Student: How does a binder grip a site where small greasy side chains lie among charged groups and exposed backbone? Ours is on a DNA-binding protein from Paenibacillus, possibly just one domain of it, and the binder is a nanobody.

Target: MSQTSIPLPKTSRPAERAMNHVGITTLNQLTSVTEAELLRLHGMGPKAIRILKASLEEHGLTFANAKE

Starting nanobody: QVQLVESGGGLVQAGGSLRLSCAASGRTSRINQVGWFRQAPGKEREIVGAIRRSSGSTYYADSVRGRVTISRDYAQNTVYLQMNSLKPEDTAVYYCAASVVPTTLFSEDERFYFYWGQGTQVTVSS

Predicted starting complex, target first:
């Protein structure tokens, strides 16, 4: 069975470039990275993170757990 | 989250061989790819190659293709860089780095890699 890829929500051109540079093209891939890891990317800011988090929650998903 | 430690660097004569190790610890199940980079004095840091942890698939930069092999020991969370036919221009600090994004793409961009080791010096004498 194929996994349905959930597209990334609209954010900003800098945030889109940052995600493309690290190979993130779908919302599903964000569950493998922590919020803090994303925020370190050049071009990724708090507003983009909030948009991504909201989109994840709409689909019952979350960023990776930062614990450990 | 993920810690990386390189080892195996040192002084070697031209034409010689050296094997570097990259030991991973912490949340190692998050690692998708491990890449090897190097930075020679006065130069930009550049990729040497990479290995996808799950499949063992590898990528090698043109400058080293045919002279290096990247392999893994999945049970010990260790990735190796075997370098043969070493030349003085291979003198550099070598770094291992880890990516956590699940993708089949190999990237030469340093930003692709979220975690980095401290580096190990390799010096090739003529």
């Amino acid at each position: 069975m194929s996994q349905t890829s959930i597209p990334l929500p609209k954010t900003s051109r800098p945030a889109e470039r940052a995600m493309n540079h690290v190979g993130i093209t779908t919302l599903n891939q964000l569950t493998s990275v922590t919020e803090a890891e994303l925020l370190r990317l050049h071009g990724m800011g708090p507003k983009a993170i909030r948009i991504l988090k909201a989109s994840l929650e709409e689909h019952g998903l979350t960023f990776a757990n930062a614990k450990e | 989250q993920v810690q990386l430690v390189e080892s195996g660097g040192g002084l070697v004569q031209a034409g010689g061989s050296l094997r570097l190790s990259c030991a991973a610890s912490g949340r190692t199940s998050r690692i998708n790819q491990v890449g090897w980079f190097r930075q020679a004095p006065g130069k930009e840091r550049e990729i040497v190659g990479a290995i996808r942890r799950s499949s063992g698939s590898t990528y090698y930069a043109d400058s080293v293709r045919g002279r290096v092999t990247i392999s893994r020991d999945y049970a010990q969370n260790t990735v190796y860089l075997q370098m043969n036919s070493l030349k003085p221009e291979d003198t550099a600090v070598y770094y291992c780095a880890a990516s956590v994004v699940p993708t089949t793409l190999f990237s030469e961009d340093e930003r692709f890699y979220f975690y980095w080791g401290q580096g190990t010096q390799v010096t090739v004498s003529s």

Tutor: It has to cover the greasy parts while giving buried polar groups partners to replace water. Every structure here, and every gain, loss or tie, is computed rather than measured. Numbering is sequential along each chain, with no antibody scheme.

The nanobody's CDR3 loop starts against target H21, V22, I24, Q29, S32, E37 and L41. CDR1 reaches target S32, E37 and the tail around N65 to E68.

Student: The starting nanobody is our running best. What about R to F at position 27, R to M at 30 and Y to L at 115?

Tutor: The modelled interaction gets weaker. Binder R27 bonds to the target's tail backbone and pairs with E68, while R30 and Y115 both bond to target E37. Nonpolar replacements cannot supply those side-chain bonds, a plausible cost, though the variant has no reliable pose to inspect.

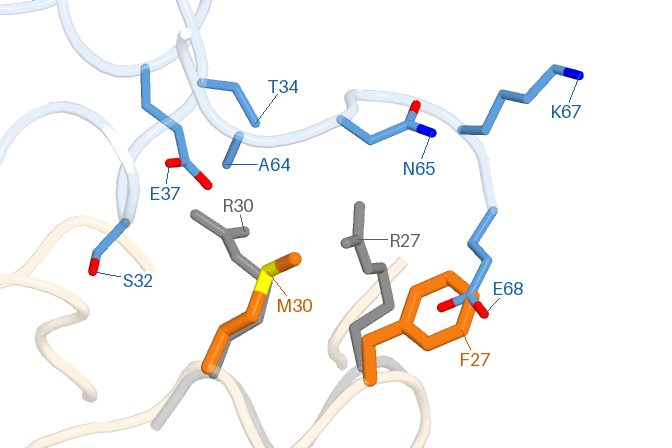
R to M at 30 and R to F at 27, overlaid on the earlier pose near target S32, E37, N65 and E68, with old side chains gray, new ones orange and target residues blue. Here and below, any dashes link polar atoms that lie close in one sampled model; the text follows the consensus of the predictions, so the two can differ.

Student: Next, F to P at position 112 and Y to E at 115?

Tutor: This is predicted to bind worse. Binder F112 rests on target V22, and proline offers less surface. Glutamate at 115 may also repel target E37. Both are inferences, since the variant's placement is uncertain.

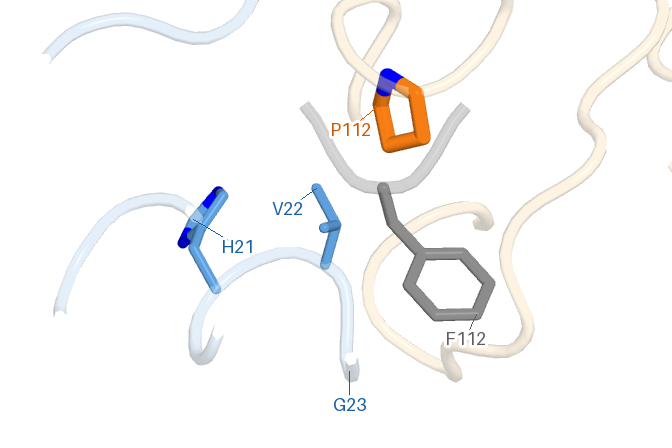
F to P at 112, beside target H21, V22 and G23.

Student: V to I at position 34, with R to L at 111?

Tutor: The modelled interaction gets stronger, making this the running best. Binder L111 still lies against target H21 but lacks arginine's hydrogen bond, so that bond appears dispensable. Position 34 has no consistent target contact either way, and we cannot divide the credit.

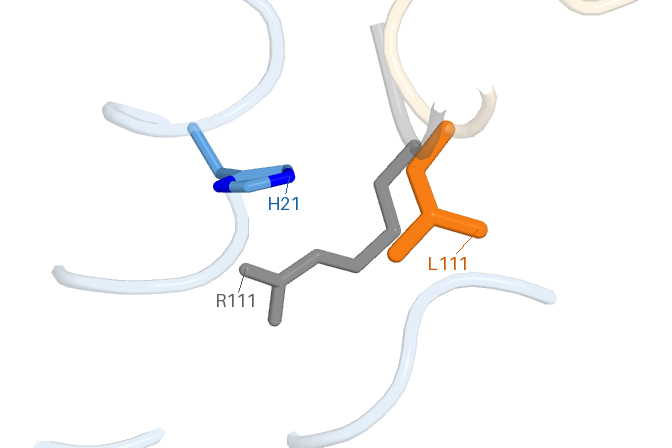
R to L at 111, beside target H21.

Student: R to K at position 27 and F to S at 114?

Tutor: Predicted binding is much worse, and no dependable pose emerges. Binder F114 covers target V22, V33, E37 and L41, which little polar serine probably cannot do. Lysine keeps the charge at 27 but may not reproduce arginine's bond to the backbone of target N65.

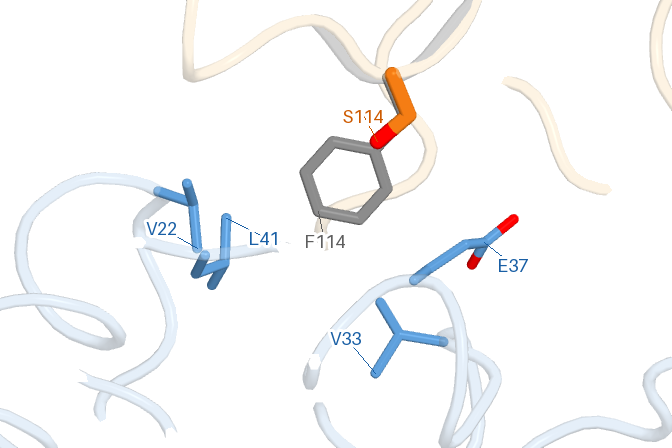
F to S at 114, overlaid on the earlier pose near target V22, V33, E37 and L41.

Student: R to E at position 30 and Y to F at 115?

Tutor: The modelled interaction gets much weaker. The new geometry is unresolved, but both mutations affect partners of target E37. Its salt bridge with binder R30 could turn into repulsion, and phenylalanine lacks tyrosine's hydrogen-bonding hydroxyl.

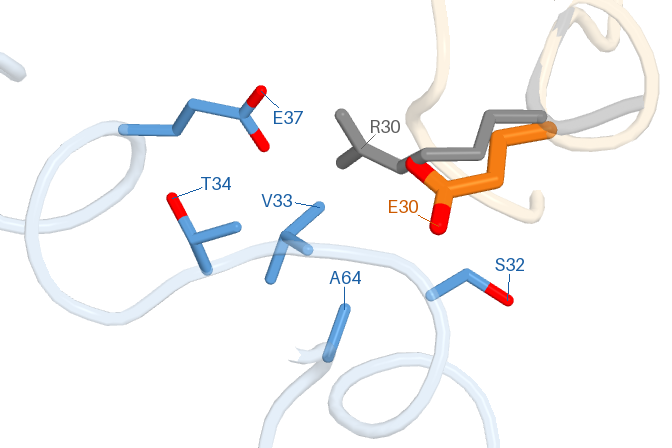
R to E at 30, overlaid on the earlier pose near target S32, T34 and E37.

Student: How does P to H at position 102 fare with F to Y at 114?

Tutor: It is predicted to bind far worse. Binder P102 touches target S32 and bonds through its backbone to Q29, where histidine might be too bulky. Tyrosine at 114 would bring a hydroxyl to a largely greasy patch. Without a trustworthy pose, either explanation is tentative.

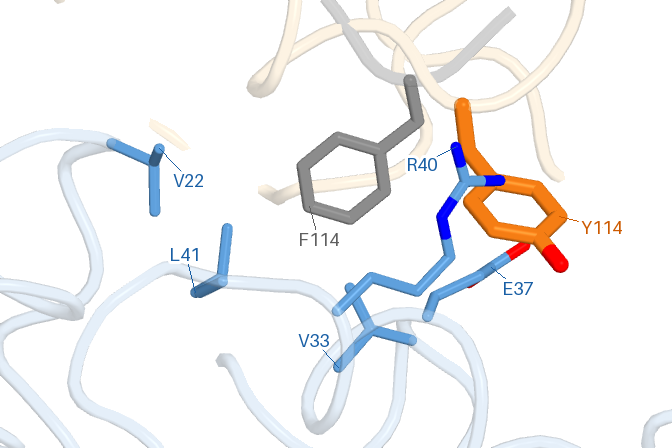
F to Y at 114, near target V22, V33, E37, R40 and L41.

Student: V to S at position 101 and P to G at 102?

Tutor: The pair greatly weakens the modelled interaction, leaving no clear binding arrangement. Binder V101 nestles against target I24 and Q29. Serine offers less nonpolar surface there, and glycine may loosen a loop that proline restrains.

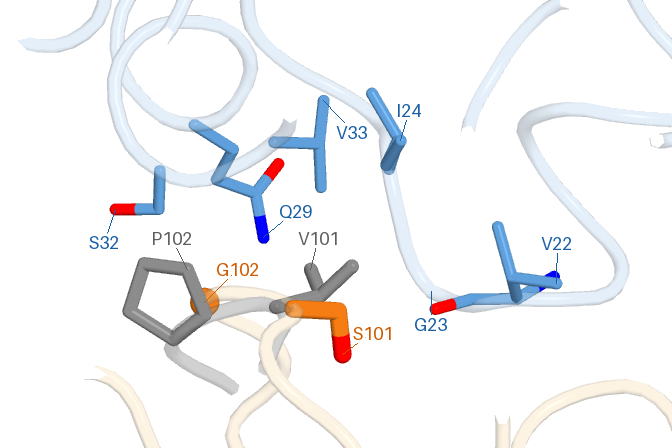
V to S at 101 and P to G at 102, overlaid on the earlier pose near target I24, Q29 and S32.

Student: R to W at position 53, F to Y at 112 and F to L at 114?

Tutor: The modelled interaction gets much stronger, and all three enter the running best. Binder Y112 keeps the contact with target V22, adds G23 and forms a backbone-to-backbone hydrogen bond with H21. That bond doesn't use the new hydroxyl, so the loop may be settling differently.

Binder L114 touches target V22 and E37 but gives up V33 and L41. Binder V101 gains target G23, while P102 loses S32. Position 53, in CDR2, makes no lasting contact before or after. No single mutation can claim the gain.

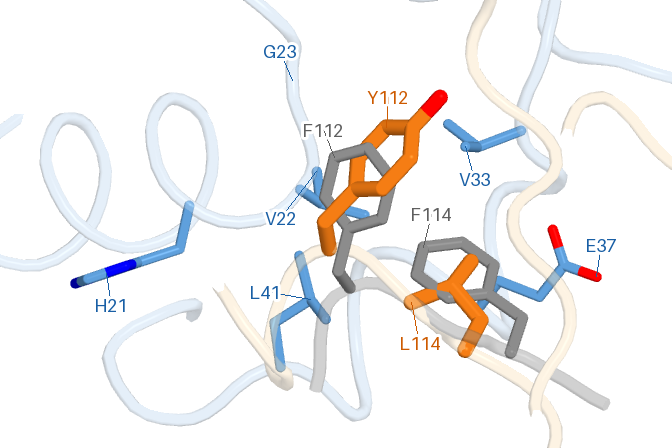
F to L at 114 and F to Y at 112, near target H21, V22, G23 and E37.

Student: T to E at position 104 and L to E at 105?

Tutor: This step is predicted to bind better, so both join the running best. Neither CDR3 position touches the target consistently, before or after, and the contacts don't explain the gain. Altered charge or loop shape might contribute.

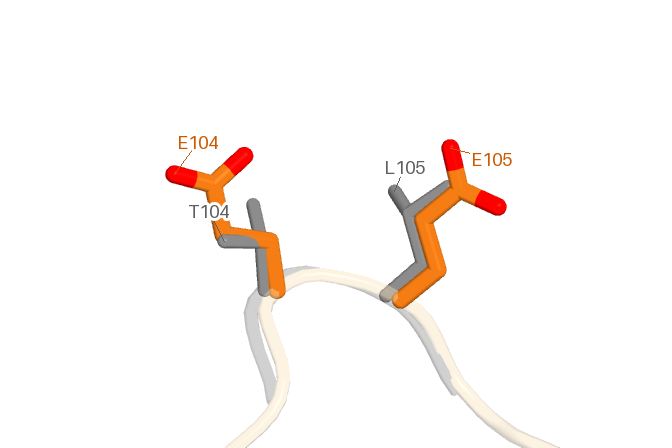
T to E at 104 and L to E at 105, with no target residue close enough to draw.

Student: L to W at position 111, Y to Q at 112 and Y to W at 115?

Tutor: Far weaker binding is predicted, with no convincing pose. Glutamine removes the ring lying on target V22 and G23. The tryptophans may crowd target H21 and E37, and the hydroxyl at binder 115 is gone.

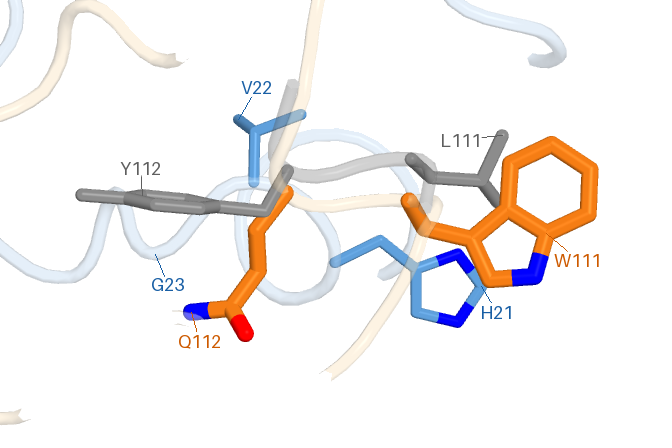
Y to Q at 112 and L to W at 111, beside target H21, V22 and G23.

Student: R to I at position 27 and D to L at 109?

Tutor: Here the modelled interaction gets weaker. Binder I27 still touches target E68 but loses the bond to the N65 backbone. Binder D109, which in the running best hydrogen-bonds to target H21, becomes a leucine that merely leans on it. Contact survives at both places, suggesting that the polar bonding is what is missed.

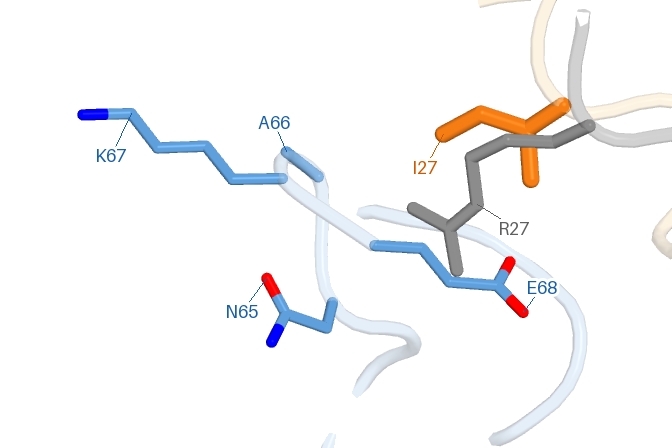
R to I at 27, beside target N65, A66, K67 and E68.

Student: R to W at position 30, V to L at 100 and P to Q at 102?

Tutor: That combination is predicted to bind much worse, and its position on the target is unclear. Tryptophan cannot replace the salt bridge to target E37. Binder V100 only grazes target S32, V33 and E37, and the larger residues at 100 and 102 might shift the loop.

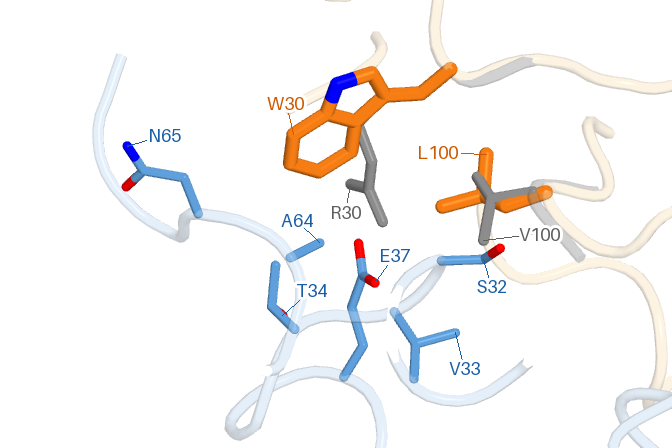
R to W at 30 and V to L at 100, overlaid on the earlier pose near target S32, V33 and E37.

Student: S to G at position 55 and P to N at 102?

Tutor: Predicted binding is about the same, and the running best stays as it is. Binder N102 retains the bond to target Q29, which uses the binder's backbone and evidently doesn't require proline. Position 55 has no persistent target contact in either form.

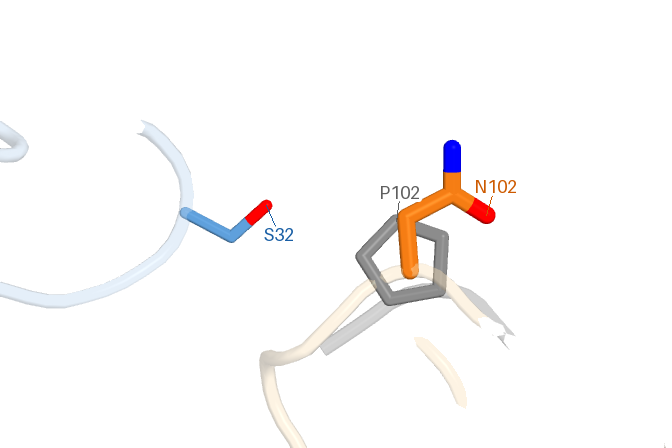
P to N at 102, beside target S32.

Student: Y to F at position 112, L to Y at 114 and Y to N at 115?

Tutor: The modelled interaction becomes far weaker, without a credible pose. Phenylalanine at 112 served in earlier designs, so suspicion leans toward the others. Tyrosine may fit poorly by target V22, and asparagine may be too short to reach E37.

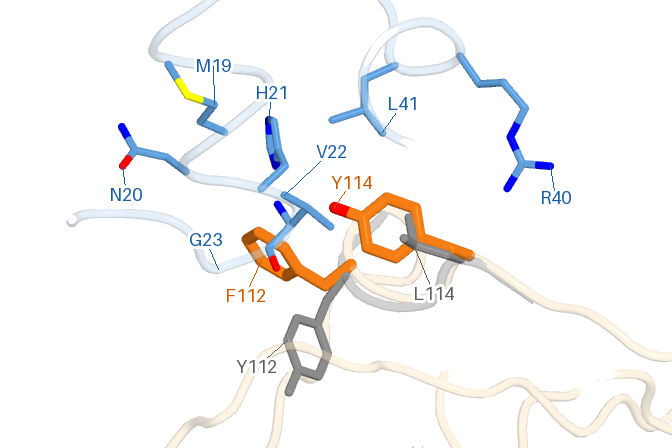
L to Y at 114 and Y to F at 112, overlaid on the earlier pose near target H21, V22, G23 and L41.

Student: L to A at position 111 and Y to R at 115?

Tutor: Expected binding is much worse, and the arrangement is uncertain. Alanine would cover less of target H21. Arginine could in principle pair with target E37, but charge may not substitute for tyrosine's combination of ring and hydroxyl.

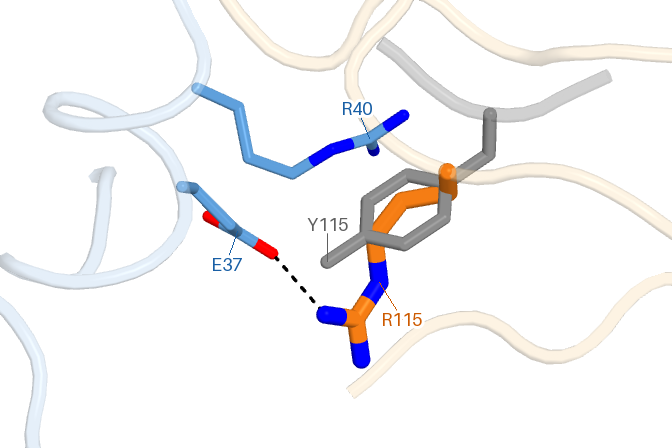
Y to R at 115, near target E37 and R40.

Student: L to V at position 111 and Y to L at 112?

Tutor: These make the modelled interaction much weaker. Both replacements are greasy but smaller, so reach and shape probably matter along target H21 to G23. There is no firm pose to confirm it.

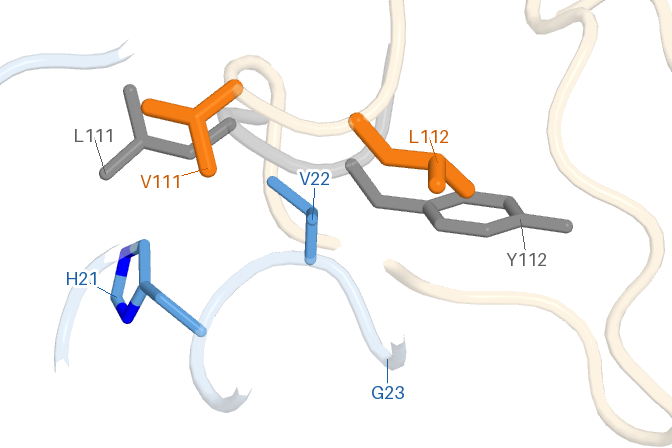
Y to L at 112 and L to V at 111, beside target H21, V22 and G23.

Student: V to I at position 100, V to P at 101 and L to E at 111?

Tutor: The variant is predicted to bind far worse and has no well-defined pose. Binder V101 fits against target V22, G23, I24 and Q29. Proline could distort that fit, isoleucine could crowd its neighbour, and glutamate puts charge where leucine covers target H21.

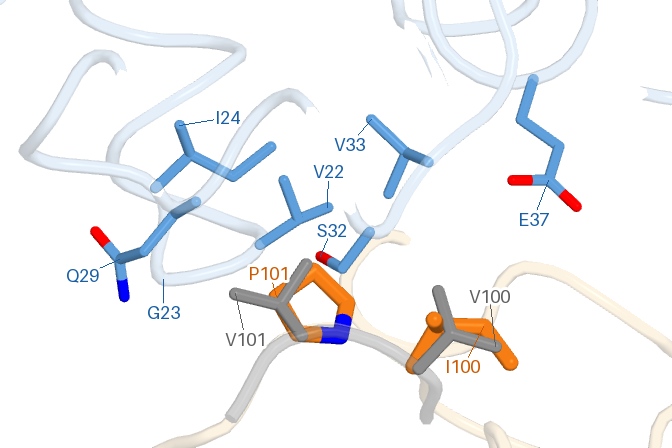
V to P at 101 and V to I at 100, near target V22, G23, I24, Q29 and E37.

Student: Which design comes out best overall?

Tutor: The one from the ninth step, carrying I34, W53, E104, E105, L111, Y112 and L114. It is predicted to bind far better than the start, with moderate confidence in the modelled interface.

Final nanobody: QVQLVESGGGLVQAGGSLRLSCAASGRTSRINQIGWFRQAPGKEREIVGAIRWSSGSTYYADSVRGRVTISRDYAQNTVYLQMNSLKPEDTAVYYCAASVVPTEEFSEDELYYLYWGQGTQVTVSS

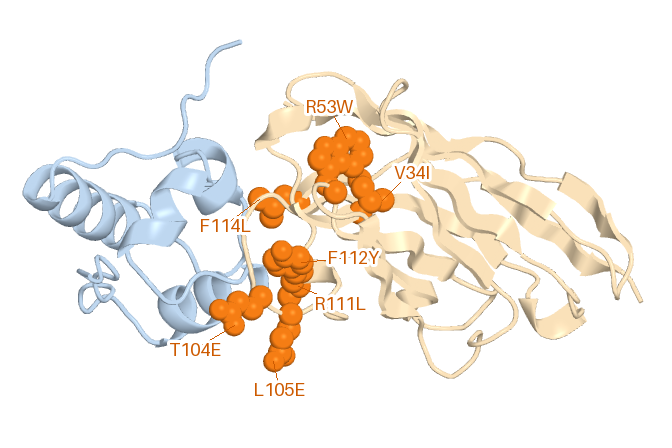
The whole final complex, with the target pale blue, the binder pale orange and side chains that differ from the start as orange spheres.

Student: So what does this target want from a binder?

Tutor: The predictions favor nonpolar cover around target H21 to I24, from binder V101, L111, an aromatic ring at 112 and leucine at 114, where phenylalanine also fits. They favor polar partners alongside: R30 and Y115 for target E37, D109 for H21, and R27 for the N65 backbone. Binder backbone bonds from 102 to target Q29 and from 112 to H21 complete the grip, with proline or asparagine acceptable at 102.

They argue against negative charge facing target E37, replacing binder Y115, shrinking 111 or 112, putting serine or tyrosine at 114, and trading polar bonds for grease alone. Because the mutations come in groups, these are patterns rather than proven effects of single residues.